# Editing an antibody Fv against a phosphopantetheine-binding protein

The target was a phosphopantetheine-binding protein from Flavobacterium psychroterrae, possibly a single domain of it.

Target sequence: QYVAPVTDLEIELVKIWQEVLGVETIGITDNFFELGGHSLSATVVINKIMKSLNIEISLRDFLFKNDIRGIAEVISEREWLTTEVSFKNEIII

Starting Fv: VH: QVQLQQPGAELVKPGASVKLSCKASGYTSKFNGMNWVKQRPGQGLEWIGNIFSRSRISHYNEKFKNKATLTVDTSSSTAYMQLSSLTSDDSAVYYCANFTQISAYWGQGTLVTVSA VL: DIVMTQAAPSVPVTPGESVSISCRSSKSLLDSNGNSYLYWFLQRPGQSPQLLIYRVSNRASGVPDRFSGSGSGTAFTLRISRVEAEDVGVYYCLQRGYYSSTFGAGTKLELK

Folding the sequences together gives this model.
């Protein structure tokens, strides 16, 4: 079933997937590979996410989660696991 | 230095809403998220919820799901909490707090007073 | 939902003595990676809480070595050796979780 994007991140991820896959309607629980995606197009998506959102996602995590909701959860889990927000000239421990 | 700036006080009427701000400064990168904590006079700390700054995913203590709404404006590094349908039970100090695995930074708190 | 219990609402102490403050969780805080996200805070009257101990046993930056944390699973202890007047306040434990976080009710440290 279609699940519409709600957050700004979800909306932007939908736009990126639309650009790469050429699919008009994308829900946040739609499987990337069922929409016609493959490893090469996943790499293109990952690069676009890095370029436009400054967010790094590994290919392994992308392939494991395979939908936009799952990718957002990867991002939030990283945010929760942050050891320290960086200061200029400080060591992160 | 990480600093979380909150307004000192808000006086509001029952039934109204209030939107509390928490401006983060001193980060070299965007902050990872923000927690909100309630403390009534003479009482303990209650976790309200959190929001992650990039994913915008938020989680709420069940007690506050219908009371609080958390948002973030990453361009201004400001987190917000809106409290709706205010009653006297909502009179409290509200803190924002940034938690990581190894650190915690707290705002000074906003005293919200709900009075007719 | 994890409940955090600090059984003692207050603990009286004489300056120079050592004291232990207990905190228990309703379920184990040990995650699959061997980490427990258990934190201790001190709140002095009229002030924001300050972090003392992160992840069970690690002192936060600037915290004197007379503060130490220990425990595992569901039982955790904050120990304060050689208590000083500045240590007066309310001590909270916090379990930090991805879906939710929970404070204990607090334990007030009072000088006799």
């Amino acid at each position: 079933q279609y699940v519409a994007p709600v957050t700004d991140l979800e909306i932007e991820l939908v736009k990126i997937w639309q650009e790469v896959l050429g699919v008009e309607t994308i829900g946040i629980t739609d499987n990337f590979f069922e929409l016609g995606g493959h490893s090469l197009s996943a790499t293109v998506v990952i690069n676009k996410i890095m370029k436009s959102l400054n967010i790094e996602i590994s290919l392994r995590d992308f392939l494991f989660k395979n939908d936009i909701r799952g990718i957002a959860e990867v991002i939030s889990e990283r945010e929760w696991l942050t050891t320290e927000v960086s200061f200029k000239n400080e060591i992160i421990i | 230095q990480v600093q979380l700036q909150q307004p000192g006080a808000e006086l509001v009427k029952p039934g109204a809403s209030v939107k509390l701000s928490c401006k983060a400064s001193g980060y070299t990168s965007k902050f990872n998220g923000m927690n909100w904590v309630k403390q009534r006079p003479g009482q303990g700390l209650e976790w309200i919820g959190n929001i992650f700054s990039r994913s915008r995913i938020s989680h709420y203590n069940e007690k506050f799901k219908n009371k609080a709404t958390l948002t973030v404006d990453t361009s201004s590094s400001t987190a917000y909490m809106q409290l709706s349908s205010l009653t006297s039970d909502d009179s409290a100090v509200y803190y924002c707090a940034n938690f990581t695995q190894i650190s915690a930074y707290w705002g000074q708190g906003t005293l919200v007073t709900v009075s007719a | 939902d994890i409940v955090m219990t600090q059984a003692a609402p207050s603990v009286p102490v004489t300056p120079g003595e050592s004291v232990s403050i207990s905190c228990r969780s309703s379920k184990s805080l040990l995650d699959s990676n061997g980490n427990s996200y258990l934190y201790w805070f001190l709140q002095r009257p009229g002030q924001s809480p300050q972090l003392l101990i992160y992840r069970v046993s690690n002192r936060a930056s600037g915290v004197p070595d007379r503060f130490s944390g220990s425990g595992s699973g569901t039982a955790f202890t904050l120990r304060i050796s050689r208590v000083e007047a500045e240590d007066v306040g309310v001590y909270y434990c916090l379990q930090r979780g991805y879906y939710s976080s929970t404070f204990g009710a607090g334990t007030k440290l009072e000088l006799k």

All structures and outcomes below were computed predictions, not laboratory measurements.

## 1. H:Y27R + H:S29Y + H:S55Y + L:Y98F

H:Y27 rested on target V85, and H:S29 had no steady contact (H: and L: mark the binder's heavy and light chains, numbered sequentially; target residues have no prefix). H:S55 touched I75 and S76 and hydrogen-bonded to E79. L:Y98 lay against S76, E77 and W80, hydrogen-bonding to S76.

These edits pushed predicted binding sharply downward, so the starting design remained the incumbent, the best so far. No reliable pose emerged. Tyrosine may have been too large for the serine's place beside E79.

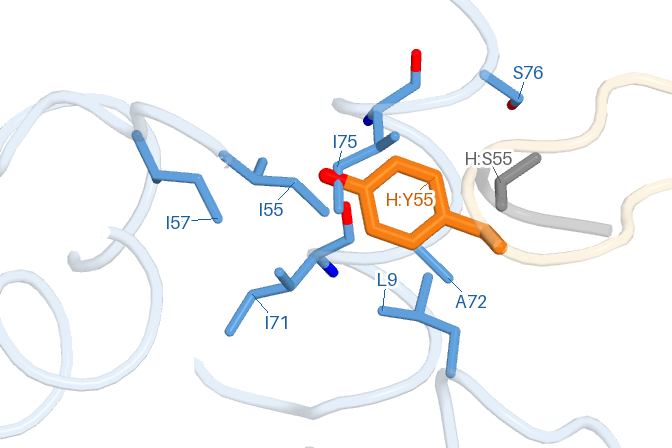
H:S55Y laid onto the earlier pose near L9, I75 and S76, with the old side chain gray, the new one orange and target residues blue. The close-ups each come from a single predicted structure, whose polar contacts are dashed; the text follows the consensus of the predictions, so the two can differ.

## 2. H:R54I + L:S36T + L:Y98P

H:R54, in CDR-H2, touched I55 and E79 and hydrogen-bonded to the N54 backbone. L:S36 had no steady contact, while L:Y98 spanned S76, E77 and W80.

With these edits in place, predicted binding was stronger, and the variant became the incumbent. H:I54 gave up the N54 bond but added I75, keeping I55 and its backbone bond to E79. L:P98 touched only W80, and L:T36 stayed clear. Isoleucine plausibly suited the nonpolar I55 and I75, although its contribution was not isolated.

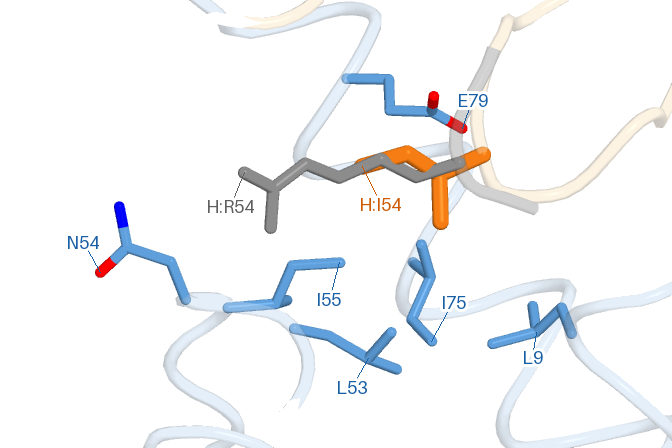
H:R54I beside N54, I55, I75 and E79.

## 3. H:F31L + H:S53L + L:Y99H

H:F31 had no steady contact, H:S53 bonded to E79 through its backbone, and L:Y99 grazed E77.

The combination disfavored binding in the model and was dropped. H:L31 reached I55, E79 and T82, H:L53 kept the backbone bond, and L:H99 made no steady contact. Elsewhere, H:Y105 gained a bond to E84, but H:N32 lost its packing against E79 and H:S55 left I75. The gains apparently did not offset the disturbance.

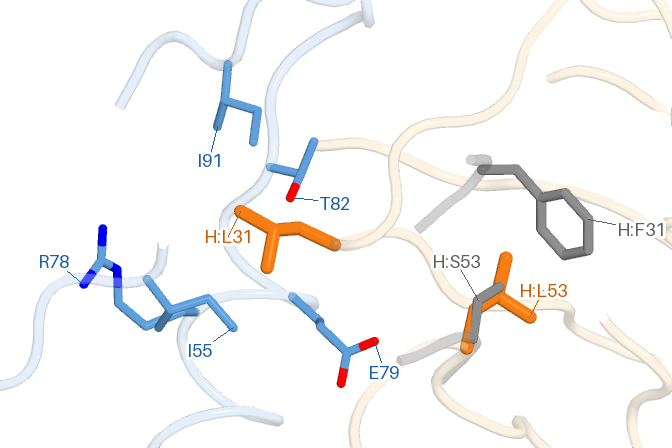
H:F31L + H:S53L near I55, R78, E79 and T82, with the old binder laid onto the new pose.

## 4. H:F31L + H:S53L

The same heavy-chain pair was tried without the light-chain edit, replacing the uninvolved H:F31 and the E79-bonded H:S53.

Predicted binding worsened, and the incumbent stood. H:L31 found no steady partner, and H:L53 offered only the existing backbone bond. H:S55 lost I75, and H:T100 lost T82. The pair was thus unfavorable even without L:Y99H, perhaps because leucine crowded the loop around E79.

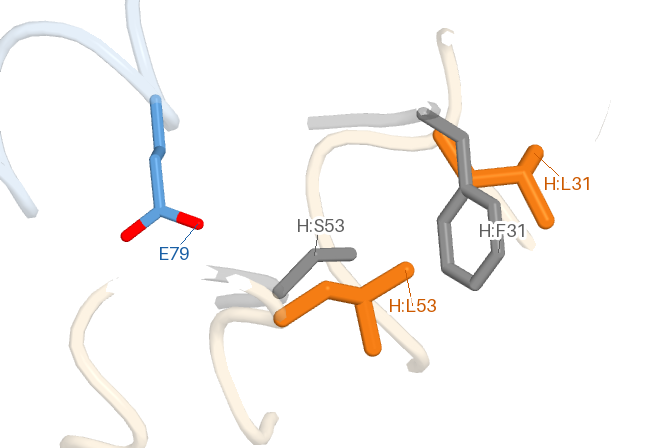
H:S53L + H:F31L with E79.

## 5. L:R96Y + L:G97S

Both CDR-L3 residues held W80. L:R96 lay against it and hydrogen-bonded to its backbone, while L:G97 bonded to it through its own backbone.

The pair drove predicted binding far downward and was discarded. L:Y96 still touched W80 and L:S97 brushed it, but neither bonded to it. H:Q101 gained a bond to the W80 backbone while losing its bond to L81, and H:T100 lost its bond to T83. Aromatic contact seemed a poor substitute for this polar network.

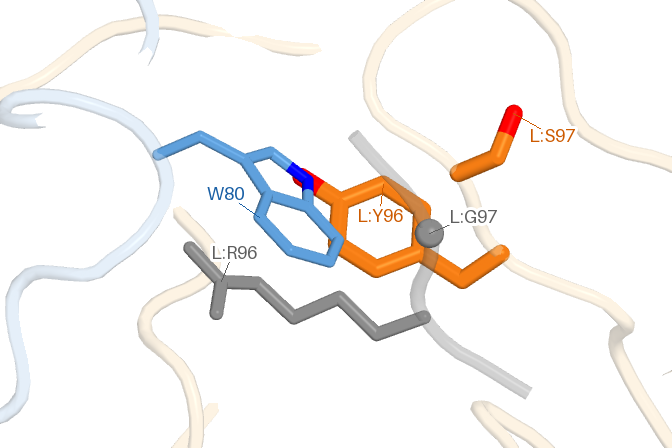
L:R96Y + L:G97S around W80.

## 6. H:R56S + L:Y99H

H:R56 touched T7 and, in the incumbent, formed a salt bridge with D8. L:Y99 only skimmed E77.

With both edits present, modelled binding was stronger, making this the new incumbent. H:S56 kept T7 without the salt bridge, L:H99 had no steady contact, and H:S55 lost I75. These contacts did not explain the gain, though they suggested that the salt bridge was dispensable.

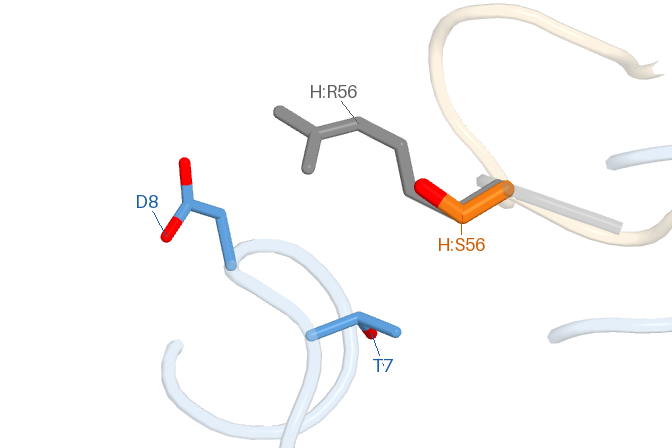
H:R56S beside T7 and D8.

## 7. H:T28D + H:F52Y + H:I54R + L:R96D

H:T28 hydrogen-bonded to S86 and touched F87 and K88. H:F52 covered S76, E79 and W80, H:I54 met I55, I75 and E79, and L:R96 held W80.

Together the edits strongly disfavored predicted binding and were set aside. The model could not place the Fv with confidence. Added acids may have suited this glutamate-rich target poorly, and reversing H:R54I probably sacrificed nonpolar contact, but the causes could not be separated.

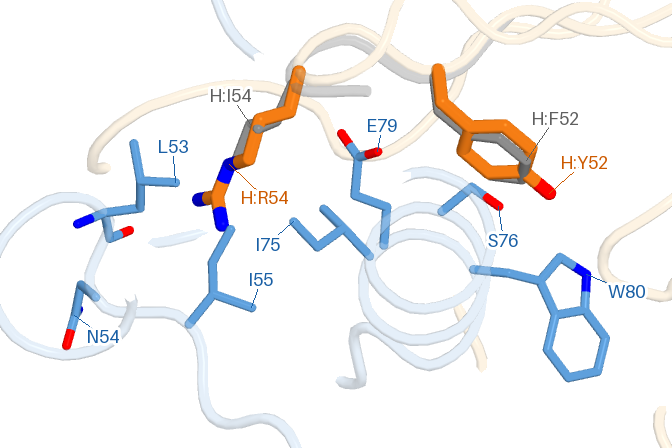
H:I54R + H:F52Y laid onto the earlier pose near I55, I75, S76, E79 and W80.

## 8. H:F31L + H:G33S + L:G97L

Neither H:F31 nor H:G33, both in CDR-H1, touched the target steadily. L:G97 made a backbone bond to W80.

The computed consequence was poorer binding, and the incumbent stayed. H:L31 grazed E79, H:S33 remained clear, and L:L97 brushed W80 without the bond. Although H:Q101 gained a bond to the W80 backbone, H:Y27 lost V85 and H:T28 lost F87 and K88. CDR-H1 seemed to have loosened with little in return.

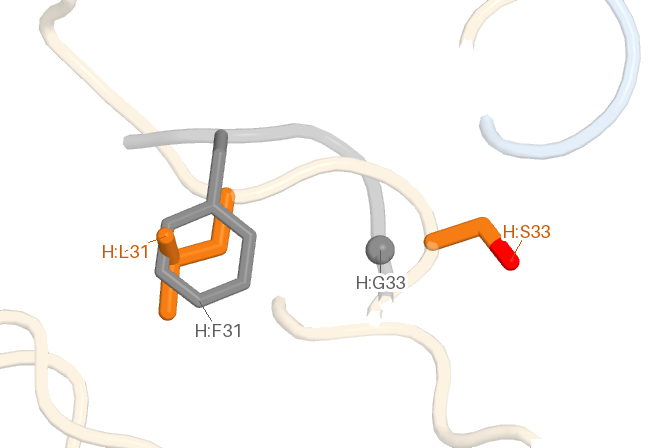
H:F31L + H:G33S, with no target residue close enough to be drawn.

## 9. H:F31L + H:G33S + H:F52G + L:G97L

This variant repeated the previous edits and also removed the ring of H:F52, which had lain across S76, E79 and W80.

The set moved predicted binding upward, and all four edits passed into the new incumbent. H:G52, H:S33 and L:L97 made only glancing contacts. However, H:N50 and the framework residue H:W47 now met W80, H:I54 reached L9, and H:L31 settled against R78 and E79 with a backbone bond to T82. H:N32 released E79, and H:T28 lost its backbone pairing with S86.

Only H:F52G distinguished this variant from variant 8, so it made the difference on this background. Removing the ring probably let W80 sit deeper in the Fv.

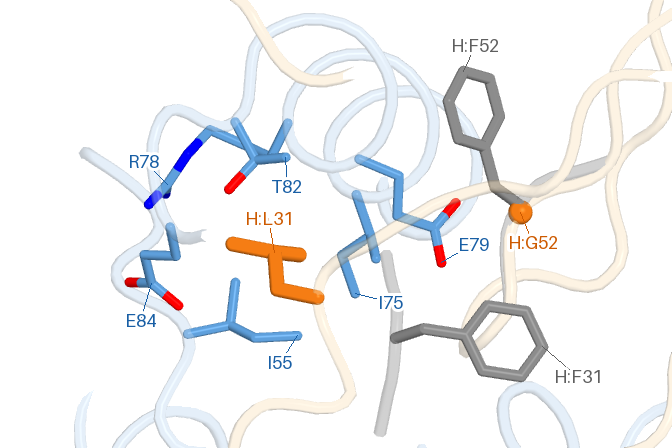
H:F31L + H:F52G near I55, R78, E79 and T82, with the old binder laid onto the new pose.

## 10. H:Y27N + H:I54A + H:Q101W

H:Y27 now only skimmed V85 and S86, while H:I54 contacted L9, I55 and I75. H:Q101, in CDR-H3, touched L81 and T83 and bonded to the backbones of L81 and T82.

With these edits, predicted binding was much weaker than for the incumbent, which was retained. No dependable pose was found. Alanine probably underfilled the nonpolar patch, and tryptophan may have been too bulky to reproduce the glutamine's bonding.

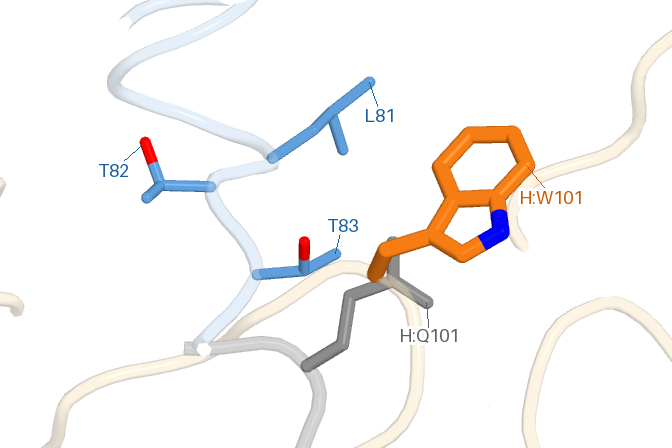
H:Q101W beside L81, T82 and T83.

## 11. H:S53G + H:T100V + H:Q101S + H:I102L

H:S53 bonded to E79 through its backbone. H:T100 touched T82, T83 and V85, H:Q101 gripped L81 through T83, and H:I102 grazed T83.

These edits disfavored modelled binding and were not kept. The pose shifted: H:G53 retained its bond and H:V100 met L81 and T82, but H:S101 merely brushed T83 and H:L102 had no steady contact. H:L31 also left R78 and E79. Serine was probably too short to replace the glutamine's anchor.

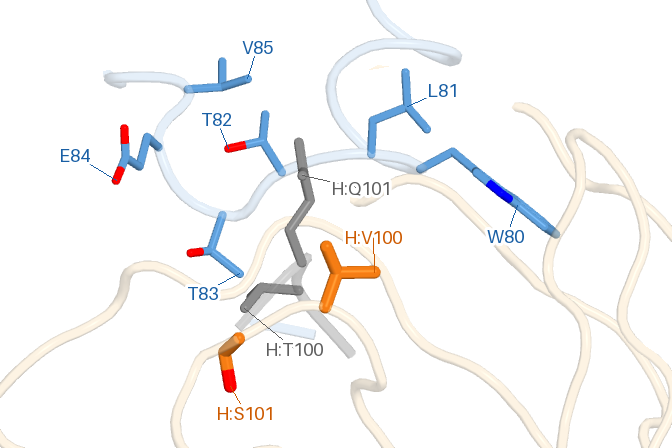
H:T100V + H:Q101S along the stretch from W80 to V85.

## 12. H:S55R + L:S100T

H:S55 rested on S76 and bonded to E79 through both backbone and side chain. L:S100 lightly touched W80.

The predicted result was a large loss of binding, leaving the incumbent unchanged. In a shifted pose, H:R55 only grazed D8, while L:T100 still brushed W80. H:I54 lost I75 and H:L31 lost R78 and E79, although H:I57 and L:H99 found new partners. Despite its complementary charge, arginine apparently could not fit where serine had held E79.

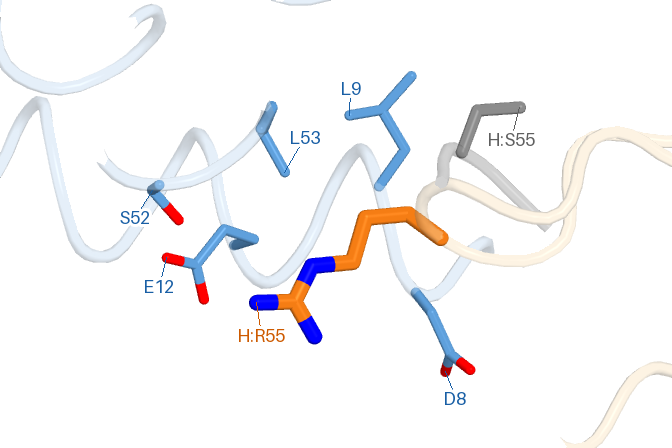
H:S55R near D8, L9 and E12, with the old binder laid onto the new pose.

## 13. H:Y27Q + H:L31H + H:S56T

H:Y27 skimmed V85 and S86, H:L31 lay against R78 and E79 while bonding to T82, and H:S56 touched T7.

The three edits sent predicted binding downward and were dropped. H:Q27 reached F87, and H:T56 nearly left T7. H:H31 kept the T82 bond but turned toward I55 and the N54 backbone. H:T100 and H:Y105 both lost V85. The new contacts seemed to be worth less than those they displaced.

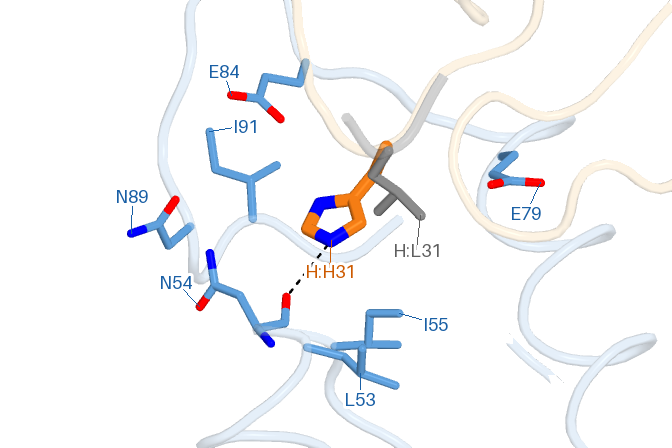
H:L31H near N54, I55 and E79.

## 14. H:S53T + H:I57E

H:S53 supplied a backbone bond to E79, and H:I57 lay on the target helix at A72, E73 and S76.

With this pair in place, binding was predicted to be far weaker, and the incumbent held. The Fv had no well-defined pose. Glutamate would have replaced nonpolar contact with a negative charge beside E73, a plausible cause, though the branched threonine could also have interfered.

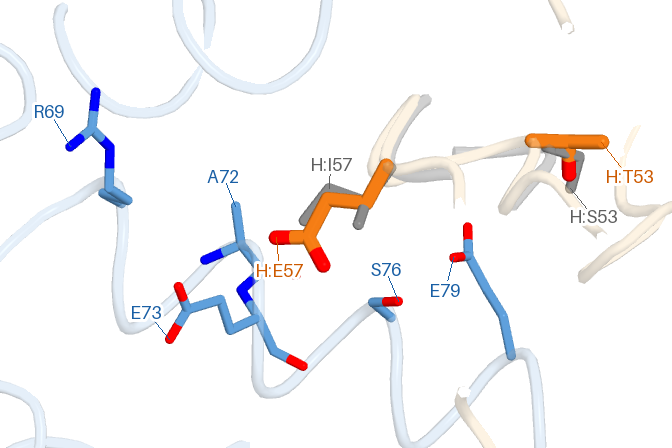
H:I57E + H:S53T laid onto the earlier pose near A72, E73, S76 and E79.

## 15. H:G52S + H:I54F + H:I57H + H:S103Y

H:G52 grazed E79, and H:S103 grazed V85. H:I54 filled the patch of L9, I55 and I75, while H:I57 covered A72, E73 and S76.

The combination heavily disfavored predicted binding and was discarded. No trustworthy placement resulted. Every edit added bulk, so crowding was a reasonable but unconfirmed explanation.

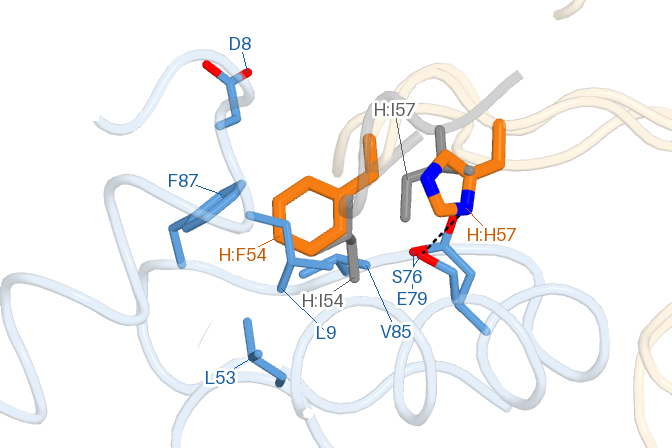
H:I54F + H:I57H near D8, L9, S76 and E79.

## 16. H:I54H + H:H59I

H:I54 contacted L9, I55 and I75 and made a backbone bond to E79. H:H59 lightly touched S76 and W80.

Computed binding worsened greatly, and the variant was set aside. H:I59 did settle against W80, and H:N32 regained E79. However, H:H54 kept only I55 and the backbone bond, and H:L31 lost R78 and E79. A flat, polar ring probably matched the aliphatic patch poorly.

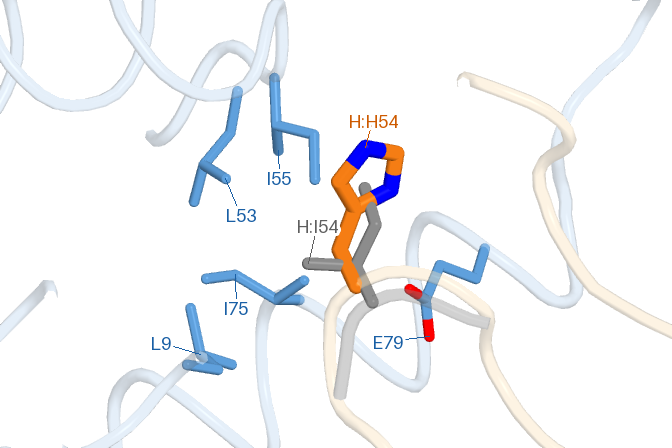
H:I54H beside L9, I55, I75 and E79.

## The best design

Variant 9 was the overall best, with a confidently modelled interface and far better predicted binding than the start. It carried H:F31L + H:G33S + H:F52G + H:R54I + H:R56S + L:S36T + L:G97L + L:Y98P + L:Y99H.

Final Fv: VH: QVQLQQPGAELVKPGASVKLSCKASGYTSKLNSMNWVKQRPGQGLEWIGNIGSISSISHYNEKFKNKATLTVDTSSSTAYMQLSSLTSDDSAVYYCANFTQISAYWGQGTLVTVSA VL: DIVMTQAAPSVPVTPGESVSISCRSSKSLLDSNGNTYLYWFLQRPGQSPQLLIYRVSNRASGVPDRFSGSGSGTAFTLRISRVEAEDVGVYYCLQRLPHSSTFGAGTKLELK

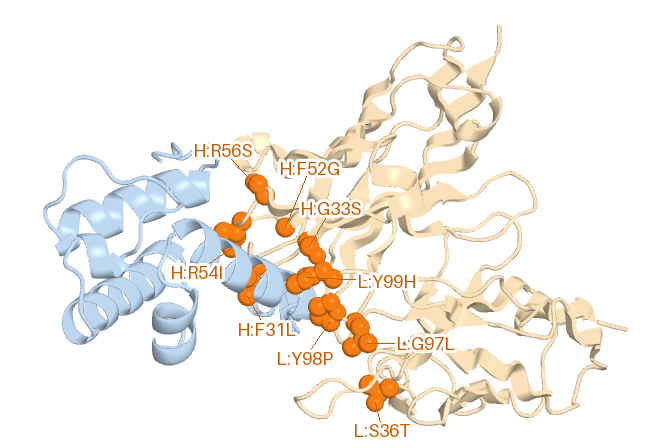
The whole final complex, with the target pale blue, the binder pale orange and side chains that differ from the start as orange spheres.

## What the target wanted

The predictions favored a binder centered on E79 and W80 of the target helix. E79 was held by the backbone of H:S53, H:I54 and H:S55 and by the small hydroxyl side chain of H:S55. W80 was surrounded by H:W47, H:N50, L:P98, L:H99 and the hydrogen-bonding L:R96, with H:G52 apparently making room.

Aliphatic side chains were favored around this center: H:I54 for L9, I55 and I75, H:I57 for A72, E73 and S76, and H:L31 for R78 and E79. The stretch from L81 to V85 suited the long, polar H:Q101, supported by H:T100 and H:Y105. Small H:S56 sufficed at T7.

Most edits were tested in groups, so individual preferences remained inferences. With that limit, the predictions argued against enlarging H:S53 or H:S55, putting an acid beside E73, and replacing H:I54, H:Q101 or L:R96.